The surface that this minibinder covers on an ester cyclase from Actinomycetes is built mainly from loops and short stretches of helix. It is rich in phenylalanine, methionine and isoleucine side chains, with a few polar residues among them.

The target sequence is: MGTEENKAIIRRFVEEIPNMGNLAAADELVAGVFTLHFPNMPPIEGAQAFNEIPTAIRTAFPDLVETIEELVAEGDRVVERFTLRGTHLGEFMGIPPTGKPVSWTAMAFYRLEDGRIAECWVEANFLGLALQTGAASAARGLLT

The starting binder, 64 residues forming two helices, is: GLSMYGAIMLVQLLRQIVDALTAEANSPEQGDPEEQERLRQEAEVLKHEIDKLMEFIEREKAKQ

Predicted structure:
């Protein structure tokens, strides 16, 4: 697969799923065998996981917009540098809605196979998000 | 309730907070021993919460 074709797959994923909530697009864009990675977590298997994360985020931020800041591709790999924006209108990470506008950054490293997303490693600034909502104080409340 | 995927993201948040607390407690510029100890105790409490969340995540994964 060419690098421009792989970038186009990522652009379509971002448009259809986080930005539009069109989870049916995953049937075309995500491999049947899919693995998701977060730092220091066991791998999470299955395309279901890939849909459940955007779903949880859109539930908390119904006006969510993911903006691609940069795409870099080499071979079967694409890196997306991006910003998420929305209004905190639903429960997220156990934190009740605050009504505040938020913006946080992330990177995703994708491996593509046969024109589909087969593996993804995510790094996200969840601390930056939590500070904007006051969730650092709420997270400490979970400890009492 | 908190879903498995919400818990996964919450673990990431708590680990980032633990890292920030640990870095501040160990900073050469932090000169107050009582504040250093307070920051370390908060980090330990969060580490225990992370452990509990990881156990919850593992149980939820086993249901799949």
């Amino acid at each position: 697969m060419g690098t421009e074709e792989n970038k186009a797959i990522i652009r379509r994923f971002v448009e259809e799923i986080p930005n539009m909530g069109n989870l049916a697009a995953a049937d075309e864009l995500v491999a049947g065998v899919f693995t998701l990675h977060f730092p220091n977590m066991p791998p999470i298997e299955g395309a279901q996981a890939f849909n459940e994360i955007p779903t949880a985020i859109r539930t908390a931020f119904p006006d969510l917009v993911e903006t691609i800041e940069e795409l870099v591709a080499e071979g079967d790999r694409v890196v997306e540098r991006f910003t998420l924006r929305g209004t905190h209108l639903g429960e997220f990470m156990g934190i009740p809605p605050t009504g505040k506008p938020v913006s946080w950054t992330a990177m995703a490293f994708y491996r593509l196979e046969d024109g589909r997303i087969a593996e993804c490693w995510v790094e996200a600034n969840f601390l930056g998000l939590a500070l904007q909502t006051g969730a650092a104080s709420a997270a400490r409340g979970l400890l009492t | 309730g908190l879903s498995m995927y919400g818990a996964i993201m919450l673990v990431q948040l708590l680990r980032q907070i633990v890292d920030a607390l640990t870095a501040e407690a160990n900073s050469p510029e932090q000169g107050d021993p009582e504040e250093q100890e307070r920051l370390r105790q908060e980090a330990e409490v969060l580490k225990h919460e992370i452990d509990k969340l990881m156990e919850f995540i593992e149980r939820e994964k086993a249901k799949q």

Every structure here is computed, and every gain, loss or lack of change is an estimate that has not been measured. Each variant makes one or more substitutions in the parent, meaning the best binder so far. The starting design has no reliably predicted position on the target.

The first variant is L13Q/E58Q, which makes a leucine in the binder's first helix polar and removes a charge from its second helix. Neither old residue has contacts that can be trusted. The pair ranks worse than the parent. The binder's placement stays uncertain, so there is no structural explanation and no way to divide the blame.

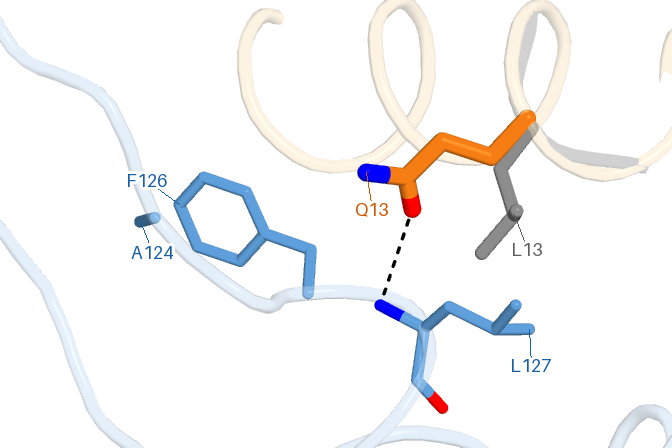
L13Q near target Ala124, Phe126 and Leu127, with the old binder laid onto the new pose, the old side chain gray, the new one orange and target residues blue. In every panel, a dashed line is a polar contact in that particular model; a bond that most other predictions lack is treated as absent in the text.

Q16I replaces a first-helix glutamine, whose partners are likewise unknown, with a branched hydrocarbon. By the model, this variant is less likely to bind. It also lacks a dependable pose, so contacts cannot say whether the loss of the amide or the shape of isoleucine is responsible.

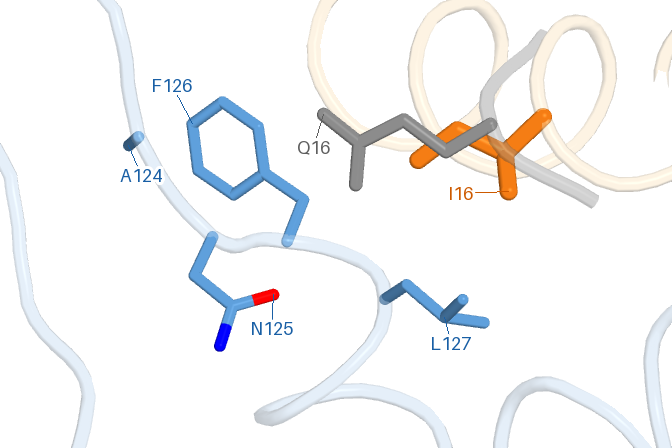
Q16I with target Ala124, Asn125, Phe126 and Leu127.

R15I puts isoleucine one position earlier, in place of an arginine with no assignable contacts. The variant ranks better and becomes the parent. The binder now has a defined position, with its Ile15 resting against target Asn40. A compact, uncharged side chain may sit against this loop more easily than a long, flexible cation that needs to stay hydrated.

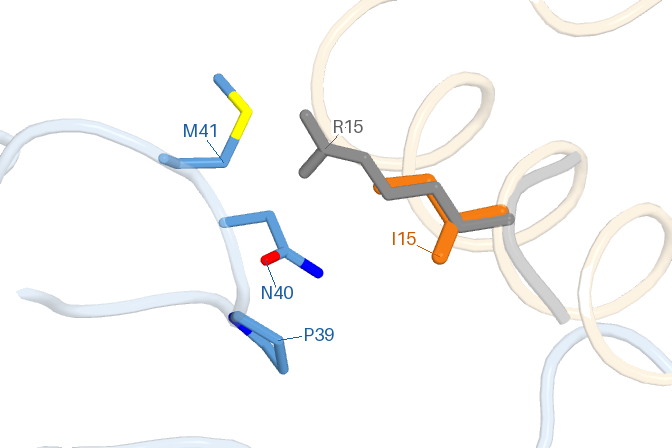
R15I beside target Pro39, Asn40 and Met41.

In the binder's second helix, E58L replaces a glutamate that only grazes target Pro42. The ranking is essentially unchanged, and the parent is kept. Leucine makes the same glancing contact, which suggests that added hydrophobicity gains little where there is almost no surface to bury.

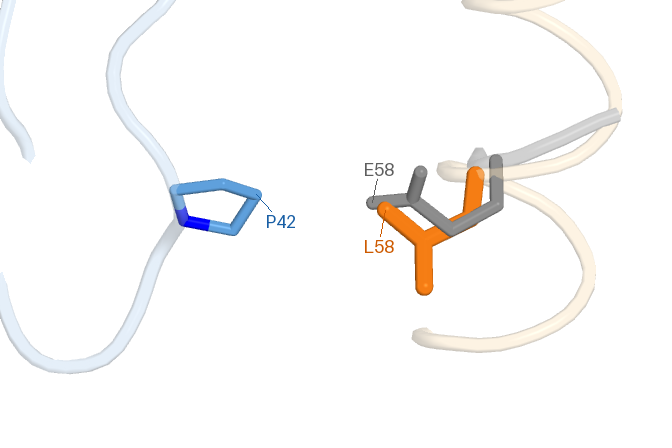
E58L near target Pro42.

L13Y changes a leucine that nestles among target Met93, Phe126, Leu127 and Ala130. The substitution is predicted to destabilize the complex severely, and the model can no longer place the binder with confidence. Tyrosine's rigid ring is probably too large for this nonpolar hollow, and its hydroxyl would need a hydrogen-bond partner if buried.

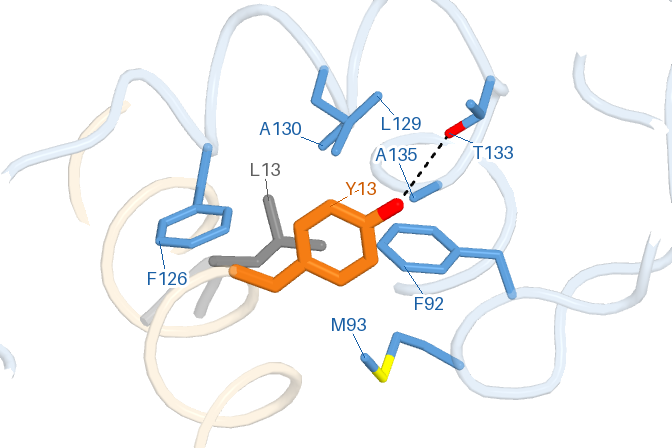
L13Y with target residues including Phe92, Met93, Phe126 and Ala130.

One helical turn away, L10K puts a charged residue in place of a leucine lying against target Met93. This variant is predicted to bind more tightly, and L10K is carried forward with R15I. Binder Lys10 still touches the methionine. Lysine's methylene groups can plausibly supply the packing while its amino group reaches water, a useful combination at the rim of an interface.

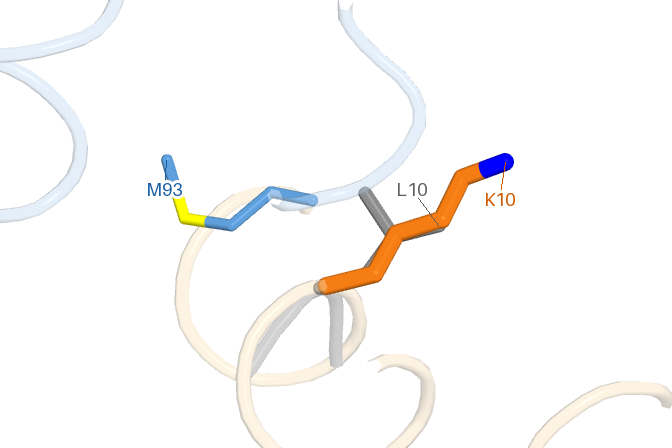
L10K beside target Met93.

I8A/Q12E alters two contact residues together. Binder Ile8 lies against target Phe38, Met41 and Ile44, while binder Gln12 touches target Phe38 and Phe126 and hydrogen-bonds to the backbone of Pro39. The result ranks worse. Ala8 no longer reaches target Ile44, and Glu12 touches target Pro39 and Phe126 without the hydrogen bond, as expected of a carboxylate that cannot donate to a backbone carbonyl. New contacts from binder Tyr5, Met9 and Val11 do not compensate. Either substitution, or both, could account for the decline.

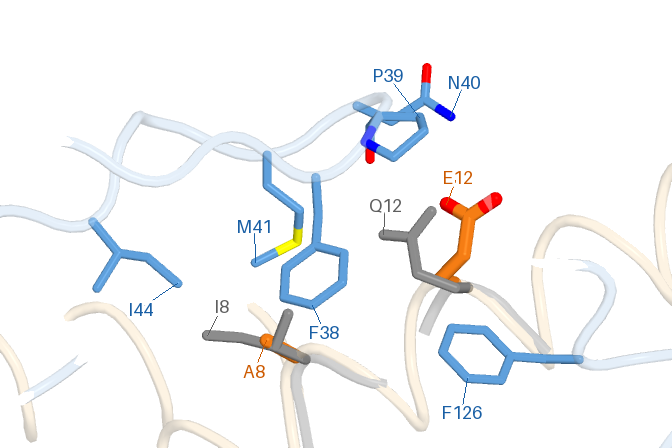
I8A/Q12E with target Phe38, Pro39, Asn40, Met41, Ile44 and Phe126.

G6E/L46A adds a side chain in one helix and shortens one in the other. Binder Gly6 hardly reaches target Met93, and binder Leu46 leans on target Leu143. Together the substitutions are predicted to stabilize the complex, and both enter the parent. Glu6 lies against target Phe92 and Met93 and hydrogen-bonds to the latter's backbone. Ala46 has no lasting contact, but binder Leu14 now meets target Leu143 and binder Val11 meets target Met41. The glutamate offers an appealing explanation, although neither substitution is tested alone.

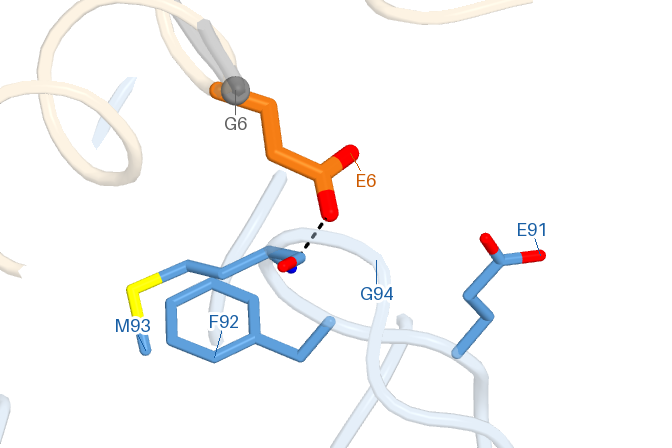
G6E beside target Glu91, Phe92, Met93 and Gly94.

L14M exchanges the leucine that now touches target Leu143 for a more flexible side chain of similar size. Predicted binding stays about level, so leucine remains. Met14 makes no consistent contact with the target, implying that the contact it gives up contributes little.

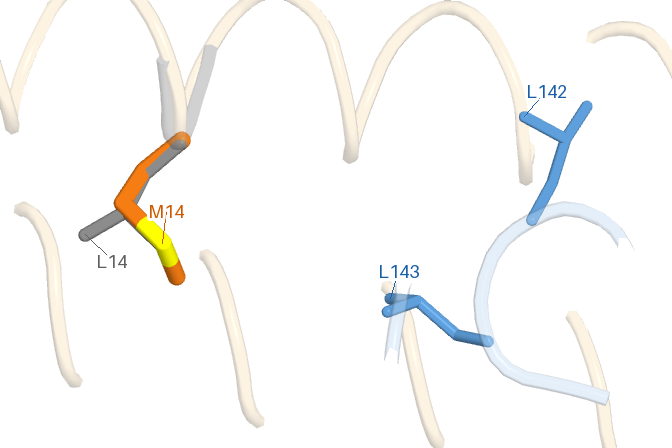
L14M near target Leu142 and Leu143.

V11A trims a valine that rests on target Met41. The variant ranks alongside the parent and is not adopted. Alanine still reaches the methionine, so the extra bulk appears dispensable. Elsewhere, binder Lys61 gains a contact with target Pro42, and binder Glu6 loses its contacts with target Phe92 and Met93. That these can vanish without a net penalty is a reason for caution in crediting the glutamate.

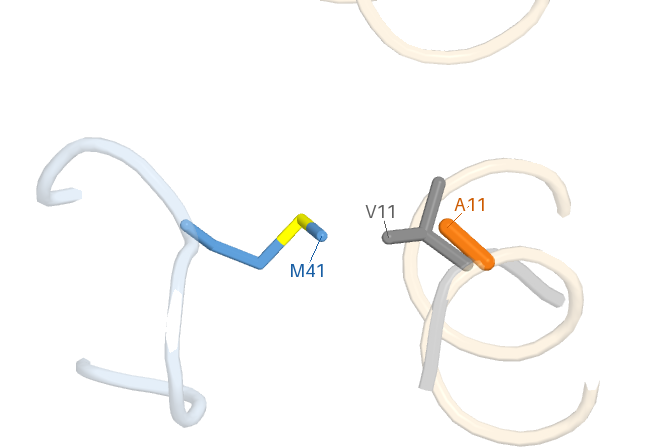
V11A beside target Met41.

Y5K/L13F removes one aromatic ring and introduces another. Binder Tyr5 covers target Ala49, Glu52 and Ile53, and binder Leu13 occupies the hollow formed by target Met93, Phe126, Leu127 and Ala130. The model finds this variant far less likely to bind and gives it no reliable placement. The result echoes L13Y and fits the idea that position 13 lacks room for a ring, but the loss of Tyr5 may contribute too.

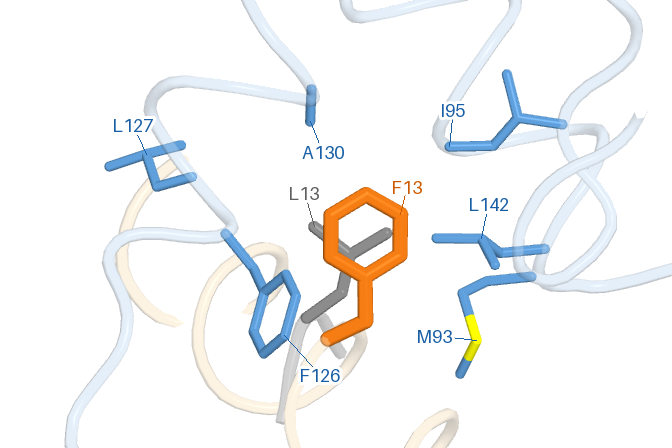
L13F among target Met93, Ile95, Phe126, Leu127, Ala130 and Leu142.

Q12F replaces the glutamine that touches target Phe38 and Phe126 and bonds to the backbone of target Pro39. It ranks far worse, and the binder's position becomes uncertain. Although its neighbours on the target are aromatic, phenylalanine cannot make the hydrogen bond and may crowd them. Both replacements tried here lack glutamine's hydrogen-bond donor, which points to a need for the amide.

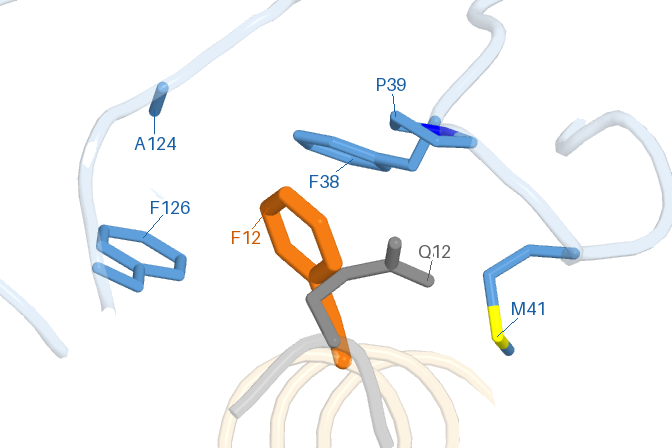
Q12F with target Phe38, Pro39, Met41, Ala124 and Phe126.

L2M falls in the loop at the binder's N terminus, where leucine has no persistent contact with the target. Tighter binding is predicted, and the substitution joins the parent. Binder Met2 reaches target Met93, while binder Leu14 loses touch with target Leu143. Methionine's longer, unbranched chain probably lets it cover a nonpolar surface that leucine misses.

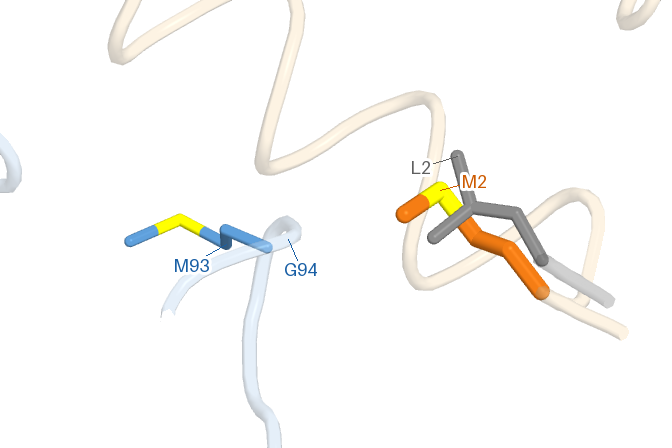
L2M near target Met93 and Gly94.

Y5S keeps a hydroxyl but removes the ring that spans target Ala49, Glu52 and Ile53. The variant is expected to bind more weakly. Serine touches target Glu52 and hydrogen-bonds both to it and to the backbone of Ala49, but binder Met2 and Glu6 lose their packing on the target loop around Met93. Binder Gln16 gains some packing against target Leu127. Exposed hydrogen bonds compete with water, so they are probably a poor exchange for the broad cover of a ring.

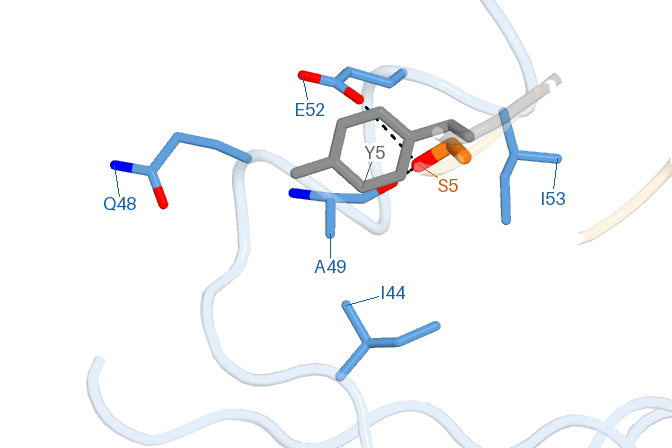
Y5S with target Ile44, Gln48, Ala49, Glu52 and Ile53.

K52V changes a second-helix lysine that has no regular partner on the target. It has no appreciable effect on the ranking and is set aside. Valine also stays clear of the interface, which presumably explains the indifference.

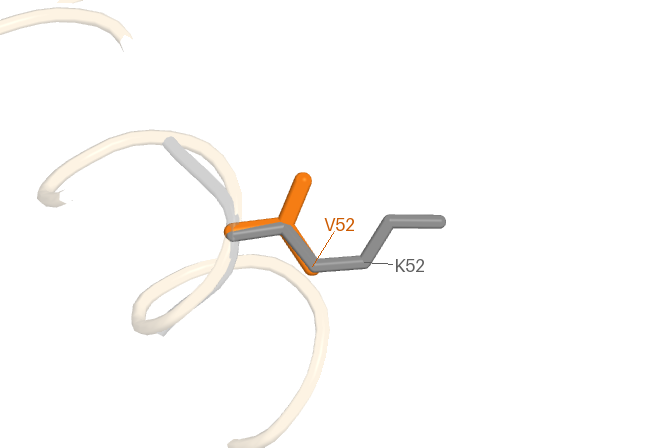
K52V, with no target residue close enough to be drawn.

I8L moves the branch point of the side chain lying against target Phe38, Met41 and Ile44. The complex is predicted to be about as stable as before, and isoleucine stays. Leucine keeps the same partners, while binder Lys61 gains target Ile44 and binder Ile15 loses target Asn40. This patch seems to accept either shape of a large aliphatic residue.

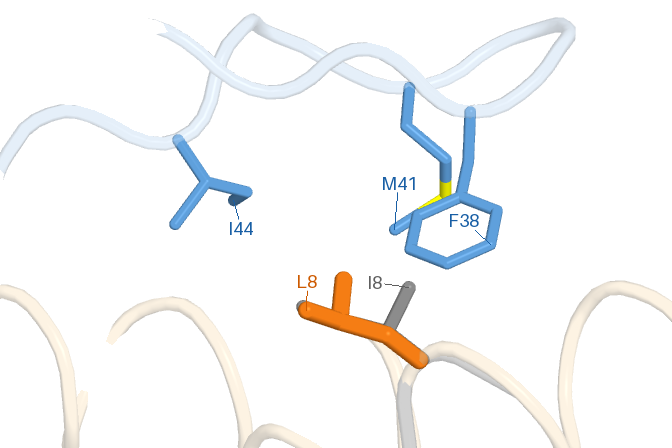
I8L against target Phe38, Met41 and Ile44.

I17R introduces a long, charged side chain where isoleucine just brushes target Leu127. Much weaker binding is predicted. The arginine only skims target Ala138 and Ala139. Binder Met9 loses its packing against target Met93, and binder Lys10 gains a hydrogen bond to that residue's backbone. These modest changes do not explain so large a drop. The charge may be poorly hydrated here, or isoleucine may help hold the binder's helices together.

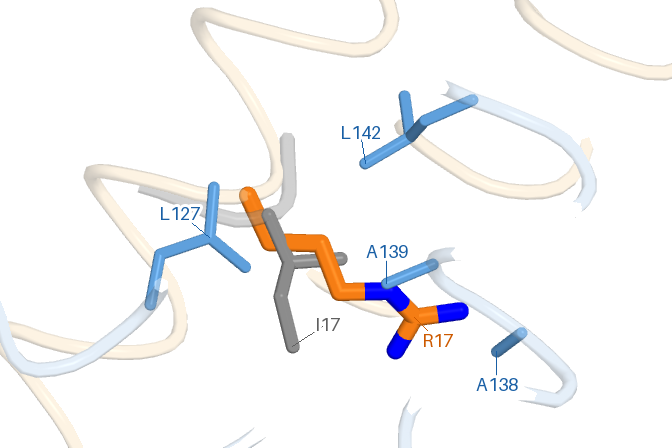
I17R near target Leu127, Ala138, Ala139 and Leu142.

Q16M replaces a glutamine that hydrogen-bonds to the backbone of target Ala124, Phe126 and Leu127. It is predicted to destabilize the complex greatly. Methionine rests against target Leu127, and binder Val45 picks up target Leu143, but the hydrogen bonds are gone. An amide can both donate and accept, so it probably satisfies backbone groups that a nonpolar chain leaves unpaired. The earlier decline with Q16I is consistent with this reading.

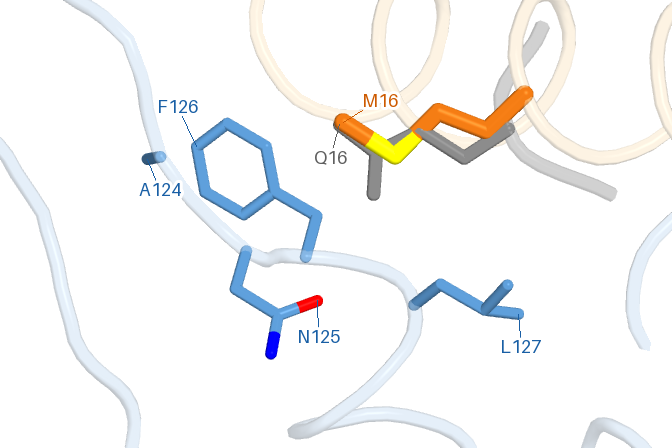
Q16M beside target Ala124, Asn125, Phe126 and Leu127.

E42W places a large aromatic residue on the binder's second helix, where glutamate makes only marginal contact with target Ala138. The variant ranks worse and is dropped. The tryptophan and binder Val45 both meet target Leu143, and binder Lys10 and Leu13 gain target Leu142. These added contacts do not account for the decline, but they show that touching more of the target need not improve a design.

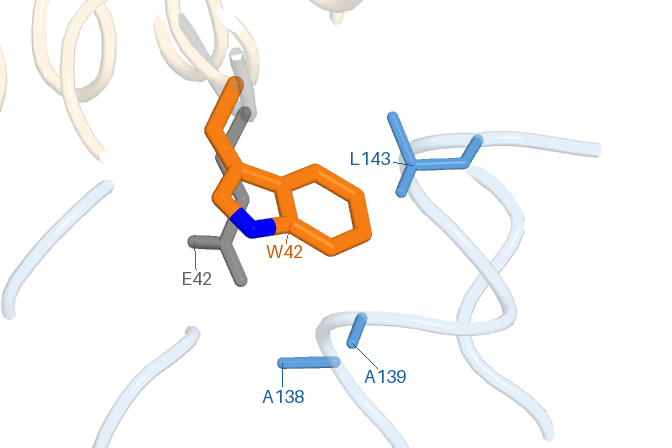
E42W near target Ala138, Ala139 and Leu143.

The best design overall carries L2M/G6E/L10K/R15I/L46A. It ranks far better than the start, and its interface is predicted with confidence.

Its sequence is: GMSMYEAIMKVQLLIQIVDALTAEANSPEQGDPEEQERLRQEAEVAKHEIDKLMEFIEREKAKQ

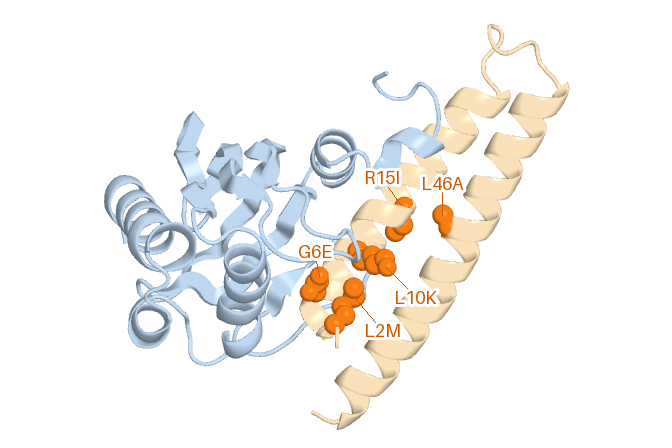
The whole final complex, with the target pale blue, the binder pale orange and the side chains that differ from the start as orange spheres.

For this target, the predictions favor a binder whose first helix carries the interface, with a hydrophobic face that includes two glutamines. Binder Gln12 bonds to the target backbone at Pro39, and Gln16 does so at Ala124, Phe126 and Leu127. Around them, the preferred residues are leucine at position 13, isoleucine or leucine at 8, and a broad side chain such as tyrosine at 5. Binder Met9 sits centrally among target Phe38, Ile53, Ile57, Phe92, Met93 and Phe126, although no variant tests it.

At the edges, the model prefers isoleucine to arginine at binder position 15, and it favors binder Met2 and Lys10 around target Met93. Binder Glu6 joins them there, with support only in combination with L46A. Position 17 is best left as isoleucine despite its slight contact. The second helix adds untested contacts from Met54 and Ile57 to target Met41, and from Lys61 to the backbone of target Pro43. Binder positions 11, 14, 52 and 58 each tolerate the single substitution tried alone there.

The predictions argue against aromatic rings at binder positions 12 and 13, a nonpolar residue at 16, arginine at 17, serine at 5 and tryptophan at 42. They favor side chains sized to fit the target's nonpolar patches, with amides kept where its backbone offers hydrogen bonds.